# Side-chain changes in a minibinder against a Psychrobacter DUF4194 protein

The target was a DUF4194 domain-containing protein from Psychrobacter, possibly a single domain of it, and the binder was a helical miniprotein of 94 residues.

Target sequence: MSSYFSKVTLKLLAGEIIDEVTAKPLMDWLNSDNNWQDVCDYLAKIERQPLFTKDKSGVYLGFLDVDQKEHNRIIRQRFEQLGLKLYPLILWLRLSRSCMSMSRPLLAGDLLKEADLLNSIEDSKQLQHQLDEIITKLGRTSKEPKKQITSLLDYLQSEGFLHPVGSTGAVYKATAKWSLLYDQLEYINKYQVIVVEEEVQSALDFDSQAESSPLLTQ

Starting binder: SELEEAVERILEKVAEFIEQFDKDREELRRIGQEISEMATELFRRFDMDEALDLLLARVEERFGGSISERIKDRLFQILNSTFIVAMLERARQQ

Folding the sequences together gives this model.
Amino acid sequence: MSSYFSKVTLKLLAGEIIDEVTAKPLMDWLNSDNNWQDVCDYLAKIERQPLFTKDKSGVYLGFLDVDQKEHNRIIRQRFEQLGLKLYPLILWLRLSRSCMSMSRPLLAGDLLKEADLLNSIEDSKQLQHQLDEIITKLGRTSKEPKKQITSLLDYLQSEGFLHPVGSTGAVYKATAKWSLLYDQLEYINKYQVIVVEEEVQSALDFDSQAESSPLLTQ
Amino acid sequence: SELEEAVERILEKVAEFIEQFDKDREELRRIGQEISEMATELFRRFDMDEALDLLLARVEERFGGSISERIKDRLFQILNSTFIVAMLERARQQ
Repeated sequence: MSSYFSKVTLKLLAGEIIDEVTAKPLMDWLNSDNNWQDVCDYLAKIERQPLFTKDKSGVYLGFLDVDQKEHNRIIRQRFEQLGLKLYPLILWLRLSRSCMSMSRPLLAGDLLKEADLLNSIEDSKQLQHQLDEIITKLGRTSKEPKKQITSLLDYLQSEGFLHPVGSTGAVYKATAKWSLLYDQLEYINKYQVIVVEEEVQSALDFDSQAESSPLLTQ
Repeated sequence: SELEEAVERILEKVAEFIEQFDKDREELRRIGQEISEMATELFRRFDMDEALDLLLARVEERFGGSISERIKDRLFQILNSTFIVAMLERARQQ
């Protein structure tokens, strides 16, 4: 049986975000100042640190200090690759807000039901066209709204943006990975660091959470 | 209208962005920052959904036939991500 310290450090090193939606016991454990400091001390030995999302909903792995030459190259590649994947996620945030009549994008803990999305989309040709655009940008081929919604929710779950709840029906909670994305968007918008270039190399195998935090560029 | 005039001013910056694409990376970054700032102010002054829809339509109408998909995707990404960030900031103030 792994200790909470081991579980936290391994999840962070694997590039996962820790939040109350997916890992409440670990998130609660990190609320202790001693536990937080122990993680900080350990990760500092490999030039890493735990960081909160701006809204404090999640904890992810960051760089302790950004090495000017080598880390700038890695950070740029990660931001460029994030930029290539970012657009369909942004379109999804607009679609889901419309379907659920929200005044803001999804946040950690928000409940999302496949049936509610389907009902909204089947009643609106405009929403059907928006969904088709997202599906096309994701490289999917289904044309039926029900299959498109299922495919999209499966994708978002597999990427860690949604966490399934209950044992029946397709019902999900949004995770803090949305909050990390928003921090990344704020950084990208403020500094416009990402410029589309030639093919991005396989930098996606590195921890991409570190690329979005202003704290990493202290 | 005031909305259309504000959108036109952003389109002037979009034209500068297109001109600098593949030329001066630092200038391109600076112009992209200006577009994001102008779009943020646009979303503050007007109905956010109406403003974004008009802005995207005008970029497509004026430049869509003359620019590469790479440039268009980059512009639309800047404008859409600015929209999301502006919405989040509005929500935080409430």

The site combined a largely nonpolar helical surface (L86, Y87, I90, L93, Y182, L185) with the basic residues R94 and R97, the polar N189, and loops around P105 and Q192–E198. The binder's fourth helix lay along this surface, supported by its second and third. All structures and outcomes here came from computational prediction and may not match real binding.

## Q33→R + R74→Y

In the starting binder, the first lead, Q33 hydrogen-bonded to the backbone of target K190 and touched Q192, while R74 rested against target V196. With both replaced, the design ranked about the same. R33 kept only the Q192 contact, whereas Y74 lay along target I194–V196 and hydrogen-bonded to the V195 backbone. Gain and loss may have cancelled, and neither change was kept.

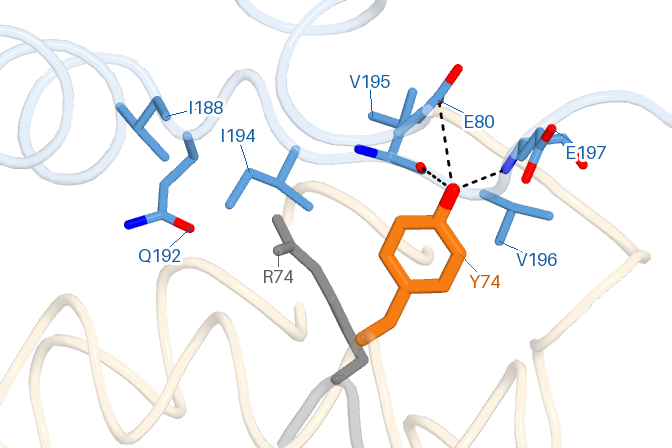
R74→Y near target I194, V195 and V196, with the old side chain gray, the new one orange and target residues blue. Each close-up shows one of several predicted models, with close polar atoms joined by dashes; the description keeps to bonds found in a majority of the models.

## R74→Y

Here only binder R74, the neighbor of target V196, was replaced. Predicted binding was essentially unchanged, and the lead stayed. The tyrosine now touched only target I194, suggesting that it had no firmly preferred seat on this loop.

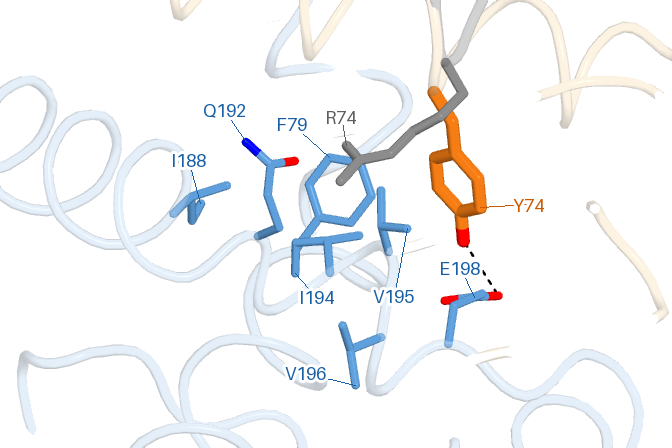
R74→Y beside target I194, V195 and V196.

## S81→L + I84→V

Binder S81 hydrogen-bonded to target N189, and I84 sat among target L93, P105, Y182 and L185. The modelled interface neither improved nor deteriorated. L81 exchanged the hydrogen bonds for contact with target I90, L185 and N189, while the shorter V84 reached only I90. New nonpolar contact may have offset the losses, but the pair was not retained.

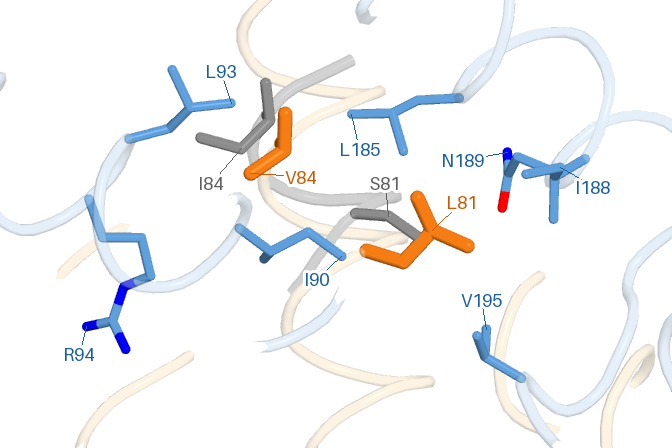
S81→L + I84→V among target I90, L93, L185 and N189.

## F76→I + T82→S

Binder F76 leaned on target Y87, and T82 only grazed N189. Changing both was predicted to impair binding, so they were dropped. I76 still met Y87, and S82 gained a hydrogen bond to N189. A branched side chain may cover tyrosine less well than an aromatic ring does, although neither change was tested alone.

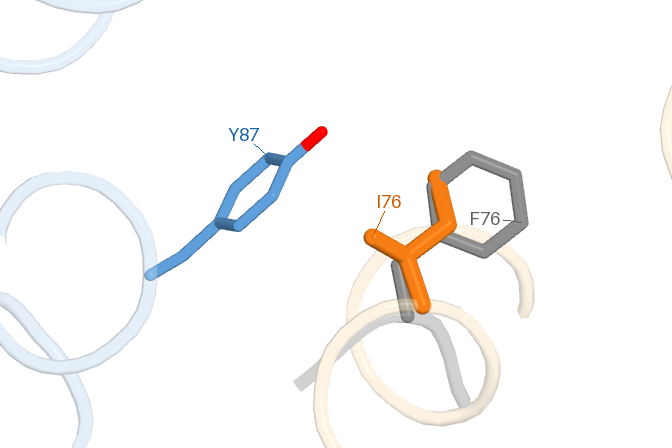
F76→I next to target Y87.

## Q33→S + I84→V

This design shortened binder Q33, which contacted target K190 and Q192, and I84, from the nonpolar patch around L185. It ranked level with the lead and did not replace it. S33 was almost out of reach of the target, while V84 held on to target L93, Y182 and L185. The glutamine's hydrogen bond and the isoleucine's extra methyl group both appeared dispensable.

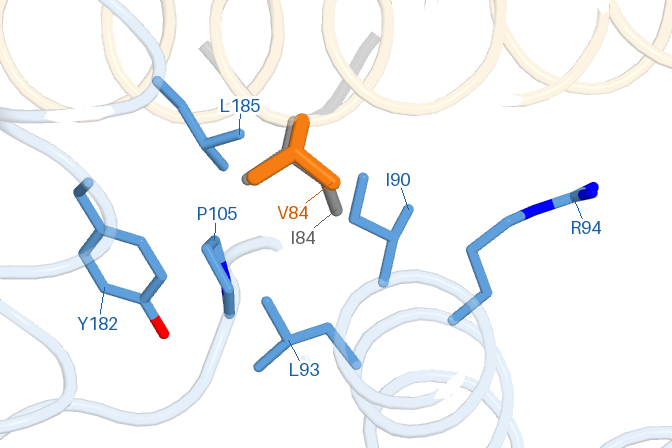
I84→V facing target L93, P105, Y182 and L185.

## N80→E

Binder N80 touched target Y87 and I90 and hydrogen-bonded to R94. Glutamate was predicted to stabilize the complex, and this design became the current lead. E80 kept the I90 contact and formed a salt bridge with R94, a charged pairing that probably suited this basic patch better than a neutral amide. Nearby, binder F83 moved from target R94 to R97, and binder D73 reached target Y87.

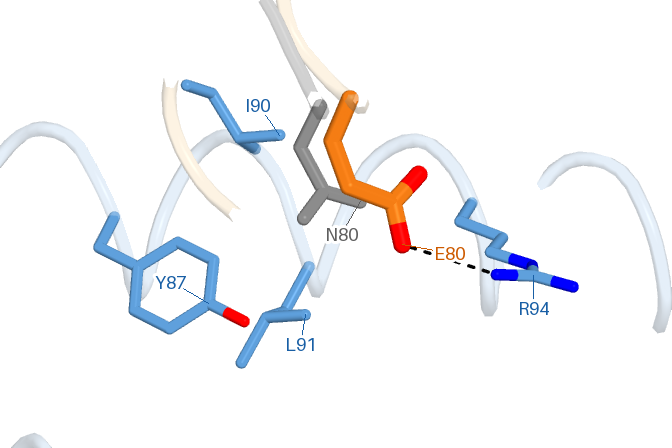
N80→E with target Y87, I90 and R94.

## D49→Q + Q77→M

Binder D49 formed a salt bridge with target R97, and Q77 lay against target L86 and Y87. The changes left predicted binding much as it was and were set aside. Q49 had no lasting contact, but binder E80 picked up a salt bridge to R97, perhaps compensating. M77 occupied the same surface as glutamine, suggesting that reach mattered more there than polarity.

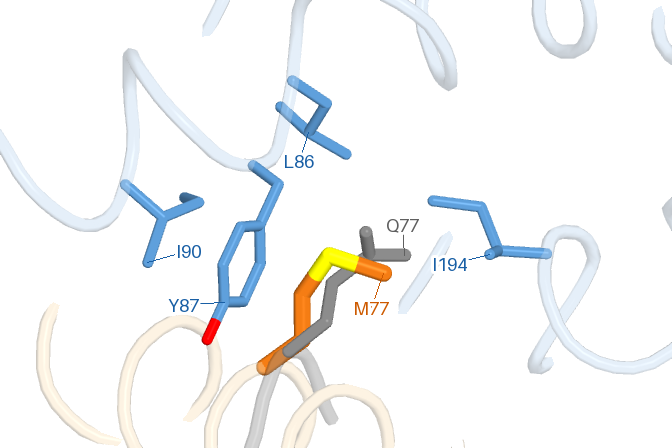
Q77→M beside target L86 and Y87.

## M87→F + R92→D

Binder M87 lay against target R97, R104 and P105, while R92 paired with target E186 close to the like-charged K54. The modelled interface deteriorated sharply, and the lead was unchanged. F87 added target S103, but D92 lost contact, and binder I84 left target I90 and Y182. A rigid ring may have crowded the loop, or aspartate may have been repelled by E186; this pair could not separate the two.

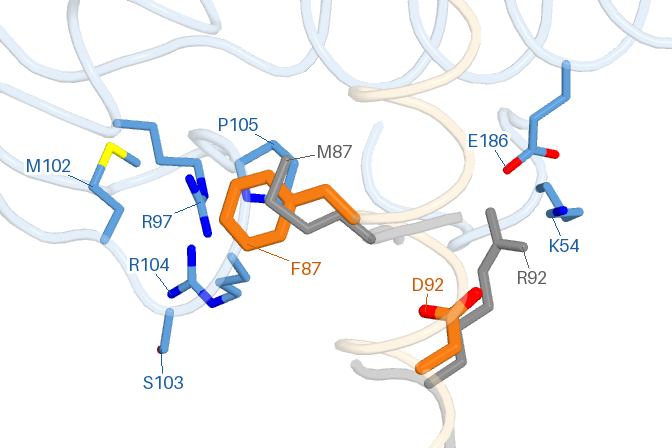
M87→F + R92→D with target R97, S103, R104, P105, K54 and E186.

## E80→N + L88→Y

Binder E80, the partner of target R94, reverted to asparagine, and L88, which touched target P105 and Y182, became tyrosine. The ranking hardly moved, and the lead kept E80 and L88. N80 returned to a hydrogen bond with R94. Y88 retained Y182, reached target L107 and hydrogen-bonded to D183 and the D55 backbone, possibly making up for the lost salt bridge.

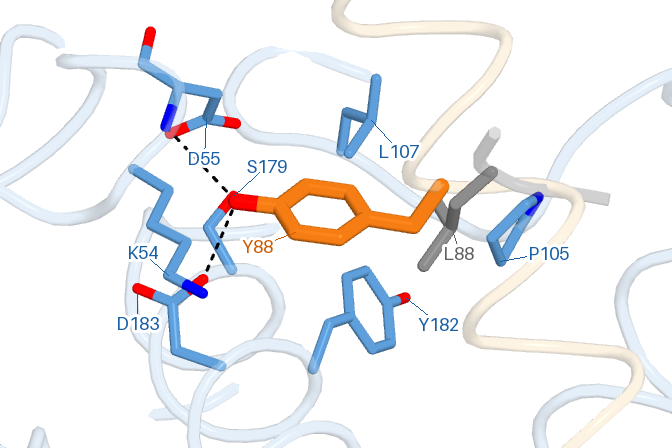
L88→Y among target D55, L107, Y182 and D183.

## Q77→A

Binder Q77, resting on target L86 and Y87, was cut back to alanine. This was predicted to diminish binding greatly and was discarded. A77 made no consistent contact, and binder R29, D73 and I84 lost target Q192, Y87 and I90, respectively. Given the earlier tolerance of methionine, the position probably needed a long side chain to fill the space.

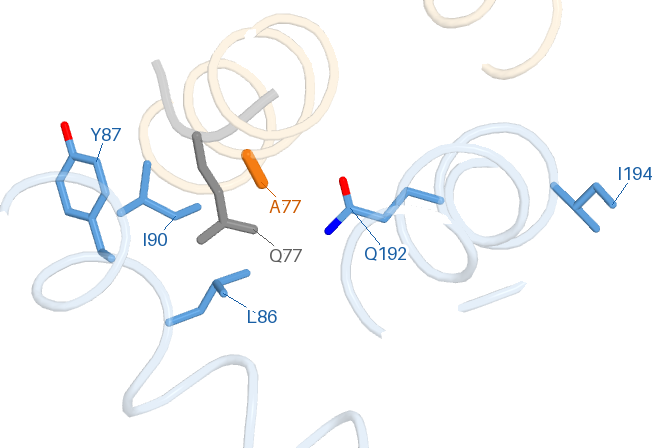
Q77→A opposite target L86, Y87 and I90.

## D53→S

Binder D53 formed a salt bridge with target R94 from the third helix. Serine had no appreciable effect on predicted binding and was not adopted. It only brushed R94, but binder E80 was still available to pair with that arginine, which may have made D53 redundant.

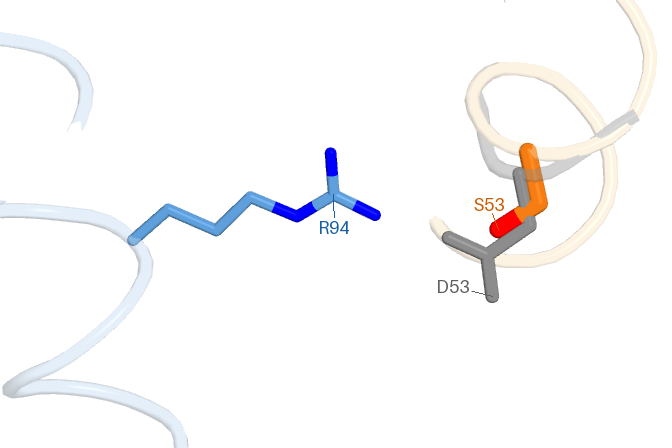
D53→S near target R94.

## R92→A

Binder R92 sat between target E186 and K54, opposite in charge to the first and like the second. With alanine, the design ranked no differently, and the lead stood. A92 lost both contacts, so attraction and repulsion may have roughly balanced. Merely losing arginine was therefore unlikely to explain the result of M87→F + R92→D.

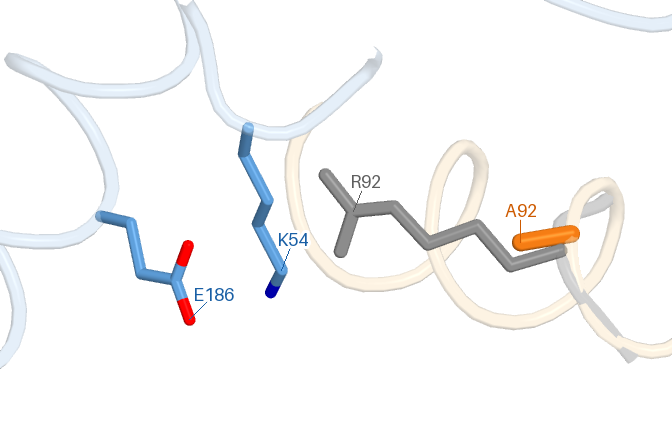
R92→A near target K54 and E186.

## E80→N + M87→Y

This design replaced binder E80, paired with target R94, and M87, beside target R97, R104 and P105. It was predicted to destabilize the complex and was not kept. The binder's Y87 hydrogen-bonded to the backbone of target M102 and R104, but N80 no longer bonded to R94. The whole binder shifted, separating its Q77 from target L86. The ring may have displaced it, though reverting position 80 could itself account for the decline.

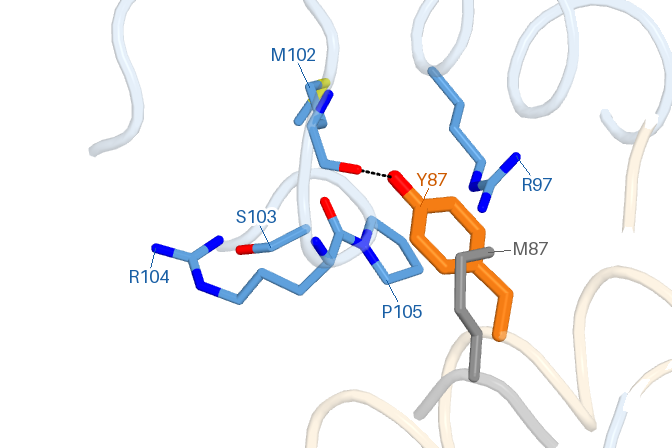
M87→Y against target R97 and the M102–P105 segment.

## E80→Y + R92→D

Binder E80 and R92 held salt bridges to target R94 and E186, respectively. The design replacing both ranked worse and was dropped. Y80 touched target I90 and L91 without pairing with R94, which turned to binder D49, and D92 again made no lasting contact. Losing the acid at 80 was a plausible cause, but a cost from D92 could not be excluded.

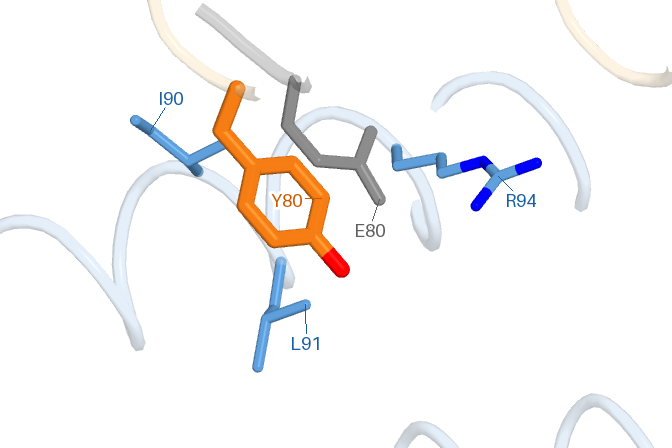
E80→Y beside target I90, L91 and R94.

## S81→F

Binder S81 touched target L185 and hydrogen-bonded to N189. Phenylalanine was predicted to impair binding severely, so serine stayed. The ring met target I90, L185, I188 and N189, but the binder moved, and its R29, Q33 and D73 lost contacts. Since leucine had been tolerated alongside I84→V, excess bulk seemed a likelier cause than the missing hydrogen bonds.

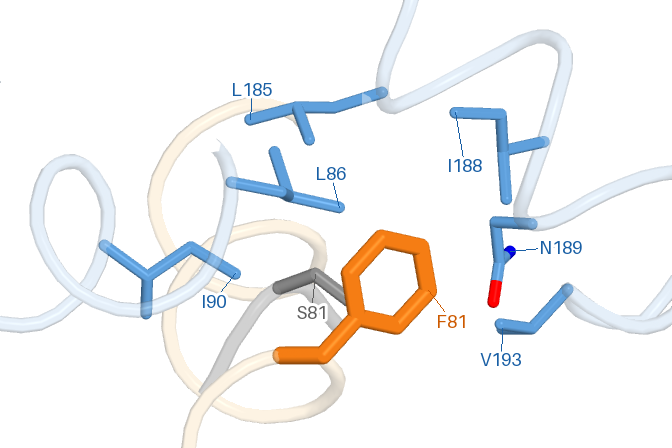
S81→F among target I90, L185, I188 and N189.

## S36→E

Binder S36, in the second helix, lay at the edge of contact with target N189 and Q192. With glutamate the modelled interface deteriorated, and the change was discarded. E36 pressed against N189, while binder S81 lost its backbone hydrogen bond to that residue and V85 lost target L185. The larger, charged side chain may have been poorly accommodated here.

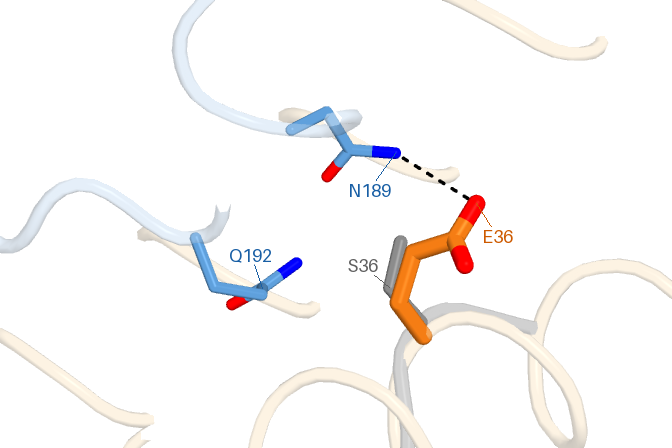
S36→E near target N189 and Q192.

## Q33→R + M87→L

Binder Q33 contacted target K190–Q192, and M87 touched target R97, R104 and P105. Together the changes were predicted to boost binding, and both entered the current lead. R33 lay along K190, Y191 and Q192 without the former hydrogen bond. L87 kept R97 and P105 but released R104, and binder I84 regained P105. Compact leucine may have let the helix settle against the loop. R33 had brought no gain alongside R74→Y, but neither change was isolated, so the credit belonged to the pair.

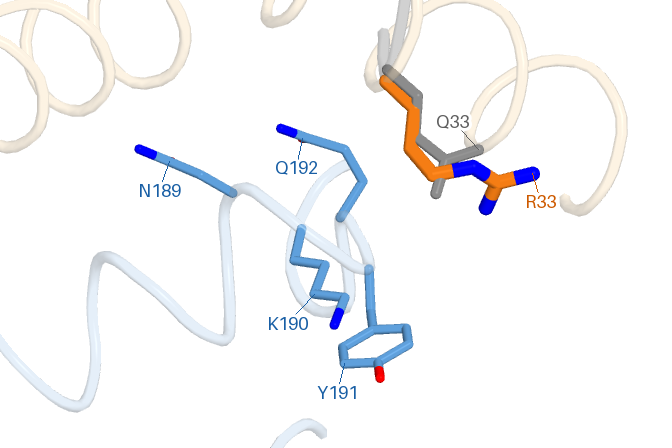
Q33→R beside target K190, Y191 and Q192.

## S36→E with R33 and L87 in place

Binder S36, still only marginally touching target N189 and Q192, was changed to glutamate in the new lead. The design ranked far worse and was not retained. E36 itself scarcely met the target, but binder R33 lost target K190, and R29 lost its hydrogen bond to the Q192 backbone. Glutamate again seemed to disturb its neighbors, although the contacts did not fully explain so large a drop.

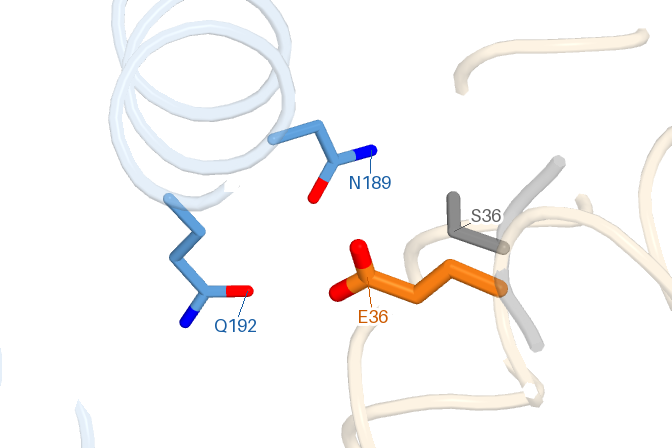
S36→E with target N189 and Q192.

## The final design and the preferences of the site

The best design overall carried Q33→R + N80→E + M87→L. It ranked better than the starting binder, and its interface was predicted with confidence.

Final binder: SELEEAVERILEKVAEFIEQFDKDREELRRIGREISEMATELFRRFDMDEALDLLLARVEERFGGSISERIKDRLFQILESTFIVALLERARQQ

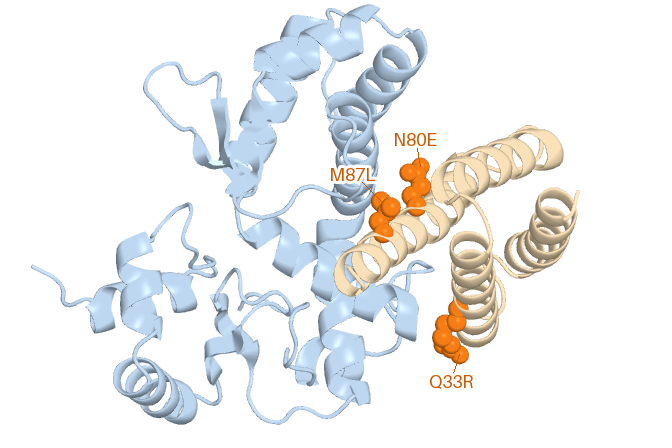
The final complex, with the target pale blue, the binder pale orange and the side chains that differ from the start as orange spheres.

The predictions favored an interface carried by the binder's fourth helix. Their clearest preferences were glutamate at 80, pairing with target R94, and a long side chain at 77, glutamine or methionine, covering target L86 and Y87. Serine at 81 suited target N189, and nonpolar residues at 84, 85 and 88 covered the patch around target P105, Y182 and L185. Leucine at 87 was favored together with arginine at 33, and phenylalanine at 76 was tentatively worth keeping. Binder positions 49, 53, 74 and 92 tolerated some substitution.

The predictions argued against alanine at 77, phenylalanine at 81 and glutamate at 36. Aromatic rings at 80 or 87 and aspartate at 92 also fared poorly, though only ever in combination. Extra contacts from a larger side chain were no guarantee of a better model, particularly when the binder shifted to make room.